# Mutating a nanobody against a Rib/alpha-like domain-containing protein

Target sequence, from the Rib/alpha-like domain-containing protein of *Ligilactobacillus agilis*: DENGKTQADKNDAKATDGLTTDLNKVPAAKDSVTVTDPDKKPVTDFEANWTKEPDVSKPGKSTGTVEITYPDGSKETVEVPVTVRDENGKTQADKNDAKATDGLTTDLNKVPAAKDSVTVTDPDKK

Starting binder, a nanobody (VHH): QVQLVESGGGSVQAGGSLRLSCAASGRTDSIKWHAWFRQAPGKERENVAVIIASGDKTYYAESVKGRFTISRDNAKNTVYLQMNSLKPEDTAVYYCAAYVRVTETGGNSRSKYYWGQGTQVTVSS

This is the structural model for those sequences.
């Protein structure tokens, strides 16, 4: 039956976008996935476990596997990319941005109006 | 850790009713939902009914909707399965289960089922 009889069939589960974590800290599996119902509303009545934890022992990208369990007993898995920050709390993208800013400051005769915000653009952390 | 003890199983004629009870003890504040499962001879264990710990929302397998009702008494930490209009196909060992988030060695947490020992329900034609 293609009508989505189980909660796993009906709901849309996907990896949380842009997931980062500190070195040696495995993110909570439930925070690592986002689940919506067919009406695009959030679903919170589920539990999640890593069946394969991401490697958080070194900085950089790693992928884990989360198994979602719904109250009706159905299950599904989600591959979850995780970016692990270094000991200073930085990703490689953070370091690359800092390098670009350093290069900009050596080219000083222009007014780089937005230069000072390496801190940028996360418009909302909800 | 959570301990679960079922009671109320037995034999009944088709069309009859039984009420199963499941008393929970231990770290019951960590329970995310209570469930009843059943396993008939030669079949896989299947989820029959669920009640969410935080809001009394319930879920039922299609084969039992309208006939079975899951409920709980928070004061007694007890979950019930009222089974009406029983059919021979309902014959099985019924397991109470609790889905619990636990902290494992090393500080990580995960959710898993804790299980009761099971109680036999037999429905004769």
């Amino acid at each position: 039956d293609e009508n989505g009889k189980t909660q796993a069939d009906k709901n849309d589960a996907k990896a949380t976008d842009g997931l980062t974590t500190d070195l040696n800290k495995v993110p909570a599996a439930k925070d690592s996935v986002t689940v919506t119902d067919p009406d695009k509303k959030p679903v919170t009545d589920f539990e999640a476990n890593w069946t394969k934890e991401p490697d958080v022992s070194k900085p950089g990208k790693s992928t884990g596997t989360v198994e979602i369990t719904y109250p009706d007993g159905s299950k599904e898995t989600v591959e979850v990319p995780v970016t692990v920050r270094d000991e200073n709390g930085k990703t490689q993208a953070d370091k690359n941005d800092a390098k670009a800013t350093d290069g900009l400051t050596t080219d000083l005769n222009k007014v780089p109006a937005a230069k000072d915000s390496v801190t940028v653009t996360d418009p909302d952390k909800k | 850790q959570v301990q679960l003890v079922e009671s109320g199983g037995g034999s009944v004629q088709a069309g009859g009713s039984l009420r199963l009870s499941c008393a929970a003890s231990g770290r019951t504040d960590s329970i995310k939902w209570h469930a009843w499962f059943r396993q008939a001879p030669g079949k896989e264990r299947e989820n029959v009914a669920v009640i969410i710990a935080s809001g009394d929302k319930t879920y039922y397998a299609e084969s039992v909707k309208g006939r079975f009702t899951i409920s709980r008494d928070n004061a007694k930490n007890t979950v019930y399965l009222q089974m009406n209009s029983l059919k021979p196909e309902d014959t099985a060992v019924y397991y109470c289960a609790a889905y619990v988030r636990v902290t494992e060695t090393g500080g990580n947490s995960r959710s898993k089922y804790y299980w009761g020992q099971g109680t036999q329900v037999t429905v004769s034609s």

The site centres on two stretches of the target: Asp45 to Glu53, which is rich in acidic side chains, and Thr69 to Asp72, where Pro71 offers a nonpolar surface. All three of the binder's CDR loops take part. Residues are numbered sequentially along each chain, not by an antibody scheme.

Every structure here is predicted, and every outcome is inferred from those predictions rather than measured.

## Trp33 to Tyr

Problem: In CDR1, Trp33 rests against target Phe46, Glu47, Thr69, Tyr70 and Pro71. How does a smaller aromatic fare?

Solution: The variant ranks far lower than the starting design and has no reliable pose. The broad indole ring probably covers this patch in a way one ring cannot.

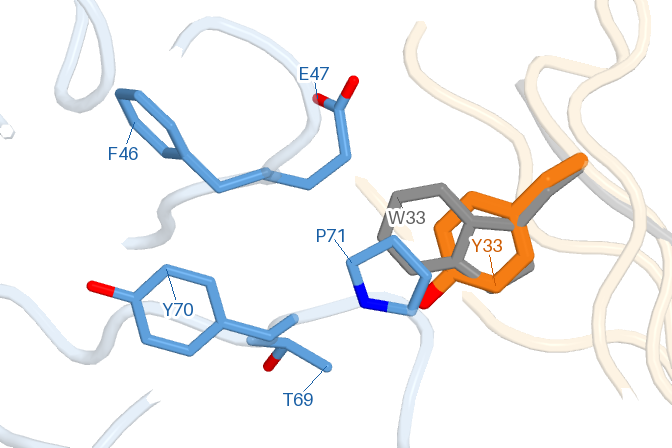
Trp33 to Tyr, overlaid with the old side chain gray, the new one orange, and target Phe46, Glu47, Thr69, Tyr70 and Pro71 blue. Each close-up shows one of several predicted models, with close polar atoms joined by dashes; the text goes by what most predictions agree on, which may be fewer bonds.

## Tyr99 to Asn

Problem: Tyr99 in CDR3 touches target Glu47 and Thr69, hydrogen-bonding to the latter. What happens with a short amide?

Solution: A large predicted loss follows, leaving the binder's placement uncertain. Asparagine can form hydrogen bonds but likely lacks the reach.

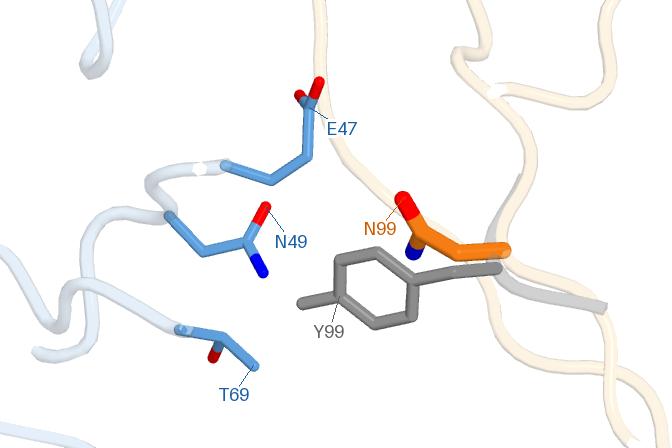
Tyr99 to Asn, overlaid near target Glu47, Asn49 and Thr69.

## Arg101 to Ser

Problem: Arg101 in CDR3 forms a salt bridge with target Glu47 and a hydrogen bond to the backbone of target Ala48. What does serine do here?

Solution: It ranks far lower, and no convincing complex emerges. Removing a long, positive side chain from an acidic surface is the likely cause.

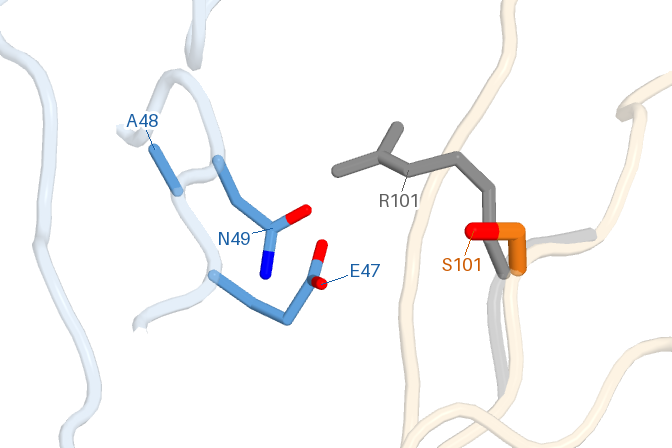
Arg101 to Ser, overlaid near target Glu47, Ala48 and Asn49.

## Gly107 to Arg

Problem: Gly107 in CDR3 has no consistent contact with the target. What follows from a long, charged side chain?

Solution: The predicted gain is large, and this variant becomes the running best. Arg107 lies against target Val26 and Glu53, forms a salt bridge with that glutamate, and makes a backbone-to-backbone hydrogen bond with target Ala29. This probably gives the loop an extra anchor.

The pose also shifts. Target Glu47 gains a hydrogen bond from binder Tyr99 and trades packing for a salt bridge with binder Lys32. Binder Asn108 settles against target Asn49, while binder Trp33 leaves target Glu47 and Thr69.

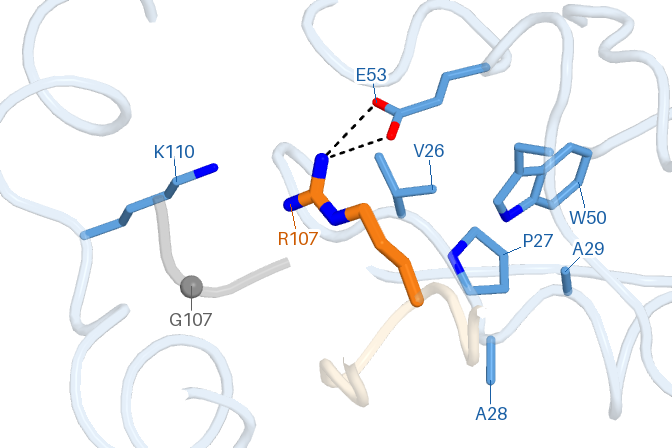
Gly107 to Arg, overlaid near target Val26, Ala29, Trp50 and Glu53.

## Ser109 to Tyr

Problem: In the running best, the backbone of CDR3's Ser109 hydrogen-bonds to target Asn49. How does a bulky ring compare?

Solution: It ranks far lower, without a dependable pose. A ring may not fit where the loop runs so close to the target.

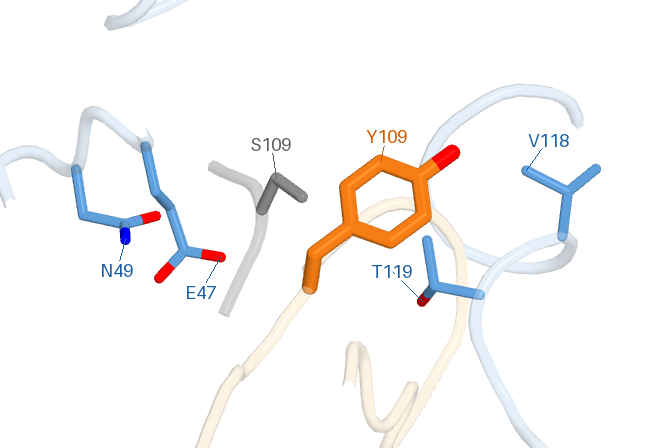
Ser109 to Tyr, overlaid near target Glu47 and Asn49.

## Trp33 to Met

Problem: Binder Trp33 now touches target Phe46, Tyr70 and Pro71. What does a flexible, nonpolar side chain do?

Solution: The result is a large predicted loss, with no trustworthy placement. Together with the tyrosine variant, this suggests that the patch favors tryptophan's size and flat shape.

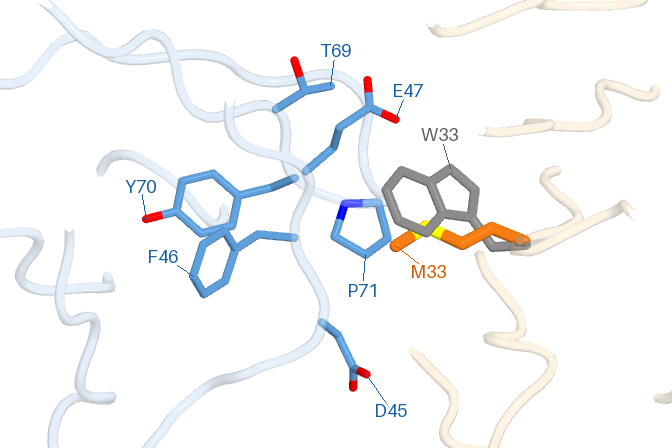
Trp33 to Met, overlaid near target Phe46, Tyr70 and Pro71.

## Tyr113 to Arg

Problem: Tyr113 in CDR3 hydrogen-bonds to the backbone of target Pro71. How does arginine, another donor, compare?

Solution: The variant ranks far lower. Arg113 finds no lasting contact and the pose moves. Binder Tyr99 loses target Glu47, although binder Ser109 gains a backbone bond with target Ala48. The rigid ring may hold its donor in place better than a flexible chain can.

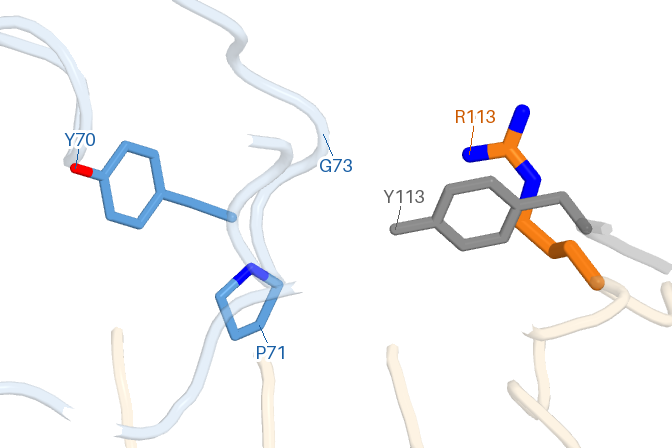
Tyr113 to Arg, with target Tyr70, Pro71 and Gly73.

## Arg107 to His

Problem: Binder Arg107 engages target Val26, Ala29 and Glu53. What changes with histidine?

Solution: This is a predicted loss. His107 keeps the contacts with target Val26 and Ala29 and adds target Trp50, but the salt bridge to target Glu53 becomes a hydrogen bond. Histidine is mostly neutral, so the missing charge probably matters.

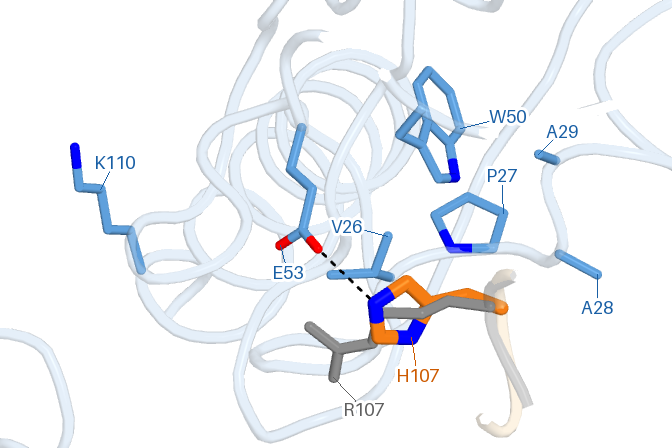
Arg107 to His, with target Val26, Ala29, Trp50 and Glu53.

## Gly106 to Ser

Problem: Gly106 in CDR3 only grazes target Pro27 and Ala28. What does a small polar side chain do?

Solution: The variant ranks higher, so Ser106 joins Arg107 in the running best. The serine just brushes target Ala28, and binder Tyr59 gains packing against target Asp45. These contacts do not clearly explain the gain, though replacing glycine may steady the loop.

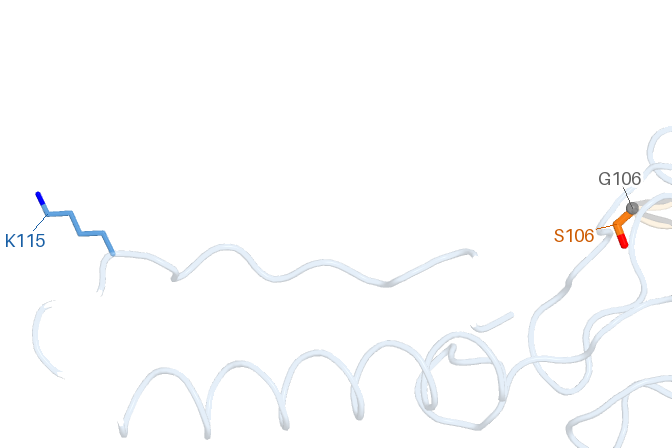
Gly106 to Ser, with target Lys115.

## Ile52 to Thr

Problem: Ile52 in CDR2 sits against target Asp45 and Pro71. How does threonine, also branched but polar, fare?

Solution: It ranks lower. Thr52 holds no steady contact, and packing disappears between binder Trp33 and target Phe46, and between binder Tyr59 and target Asp45. Isoleucine's nonpolar bulk seems to support this cluster.

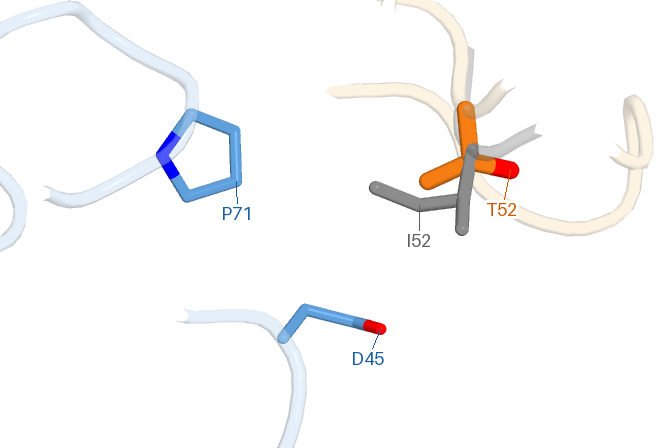
Ile52 to Thr, with target Asp45 and Pro71.

## Tyr99 to Leu

Problem: Binder Tyr99 now lies against target Glu47 and hydrogen-bonds to it. What happens with leucine?

Solution: Leucine brings a large predicted loss. It still touches that glutamate but cannot form the bond. Despite new contacts from binder Lys32 and Ser109, binder Trp33, Tyr59 and Arg110 each lose some packing. Nonpolar contact alone appears insufficient here.

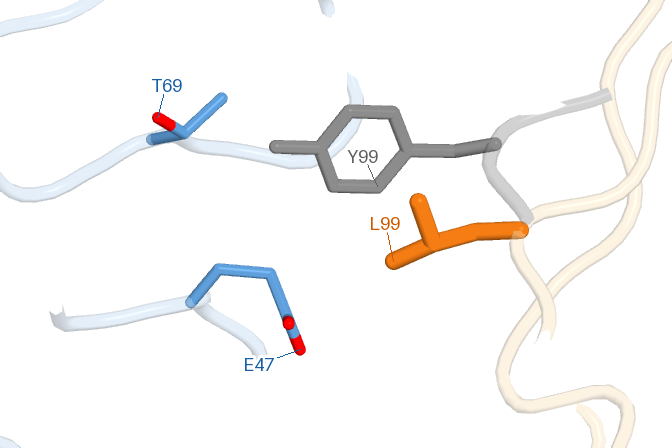
Tyr99 to Leu, with target Glu47 and Thr69.

## Ser111 to Gly

Problem: Ser111 in CDR3 hydrogen-bonds to target Glu47 through both backbone and side chain. What follows from removing the side chain?

Solution: The variant ranks far lower. Both bonds vanish, and binder Trp33 and Ile52 lose packing, although binder Arg101 and Ser109 pick up target Glu47. Serine probably pins a stretch of loop that glycine loosens.

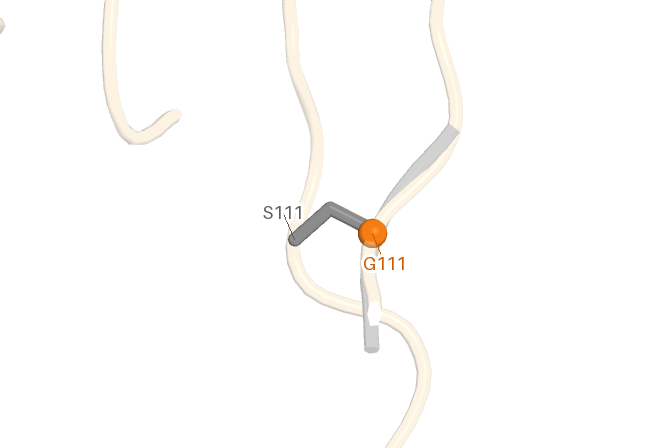
Ser111 to Gly, overlaid, with no target residue near enough to draw.

## Tyr99 to Val

Problem: How does compact valine compare with binder Tyr99, which touches and hydrogen-bonds to target Glu47?

Solution: The predicted loss is large. Val99 scarcely reaches the glutamate. Contacts rearrange elsewhere, with binder Trp33 trading target Tyr70 for Asp45 and binder Ile52 leaving target Pro71. The asparagine, leucine and valine variants together suggest a need for both length and a hydrogen-bonding tip.

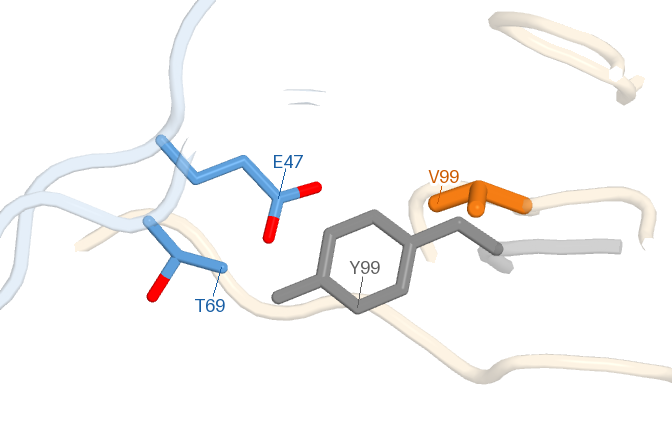
Tyr99 to Val, with target Glu47 and Thr69.

## Arg110 to Trp

Problem: Arg110 in CDR3 leans on target Asn49 and hydrogen-bonds to the backbone of target Trp50. What does a large aromatic do?

Solution: It ranks far lower. Trp110 keeps the packing but not the bond, and the pose shifts. Binder Trp33 gains contacts, but target Glu47 loses its salt bridge with binder Lys32 and its hydrogen bond with binder Tyr99. Arginine's bond may help keep the interface aligned.

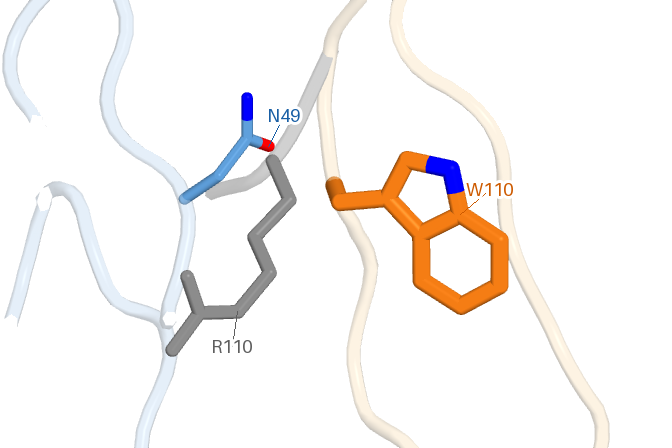
Arg110 to Trp, overlaid near target Asn49.

## Arg107 to Tyr

Problem: Binder Arg107 contacts target Val26 and Ala29 and pairs its charge with target Glu53. How does tyrosine compare?

Solution: Tyrosine ranks lower. It keeps all three partners and adds target Trp50, but offers target Glu53 a hydrogen bond in place of the salt bridge. Binder Trp33 also loses target Phe46. As with histidine, extra packing apparently does not replace the charge.

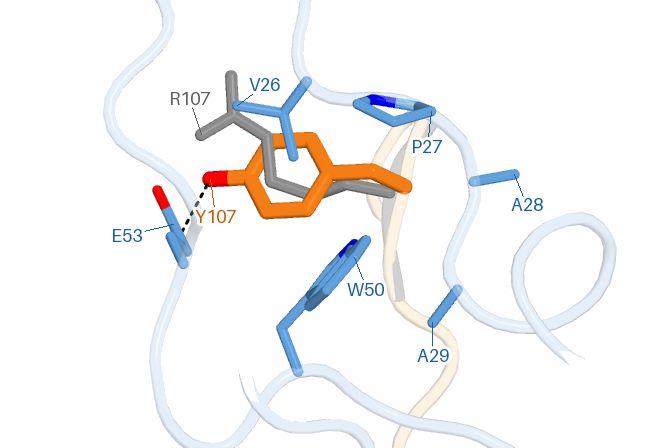
Arg107 to Tyr, with target Val26, Ala29, Trp50 and Glu53.

## Gly106 to Ser with Gly107 to Arg

The best design overall carries these two mutations and ranks far higher than the start, with a confidently predicted interface.

Final sequence: QVQLVESGGGSVQAGGSLRLSCAASGRTDSIKWHAWFRQAPGKERENVAVIIASGDKTYYAESVKGRFTISRDNAKNTVYLQMNSLKPEDTAVYYCAAYVRVTETSRNSRSKYYWGQGTQVTVSS

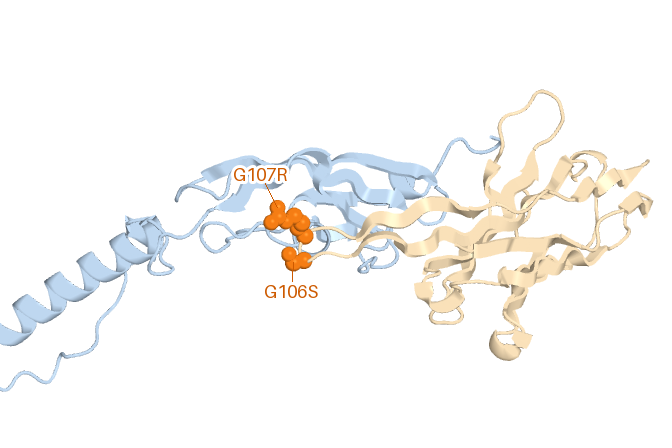
The whole final complex, with the target pale blue, the binder pale orange, and binder Ser106 and Arg107 as orange spheres.

## What this target wants

Around target Pro71, the predictions favor well-fitted nonpolar bulk, with tryptophan at binder position 33 and isoleucine at 52, plus a tyrosine at 113 to reach the target's backbone.

The acidic residues favor positive or hydrogen-bonding partners. Target Glu47 takes binder Lys32, Tyr99 and Ser111, target Asp45 takes binder Lys57 and Tyr59, and target Glu53 takes binder Arg107. The roles of binder Lys32, Lys57 and Tyr59 rest on modelled contacts alone, since no variant changes them.

Elsewhere in CDR3, the predictions favor serine at 106 and 109, and arginine at 110 to bond with the backbone of target Trp50. Binder Arg101 matters in the starting pose, though it has no steady contact in the final one.

The predictions argue against shrinking binder positions 33, 52, 99 or 111, and against putting aromatic rings at 107, 109 or 110. Added packing does not make up for a lost salt bridge or hydrogen bond in these variants.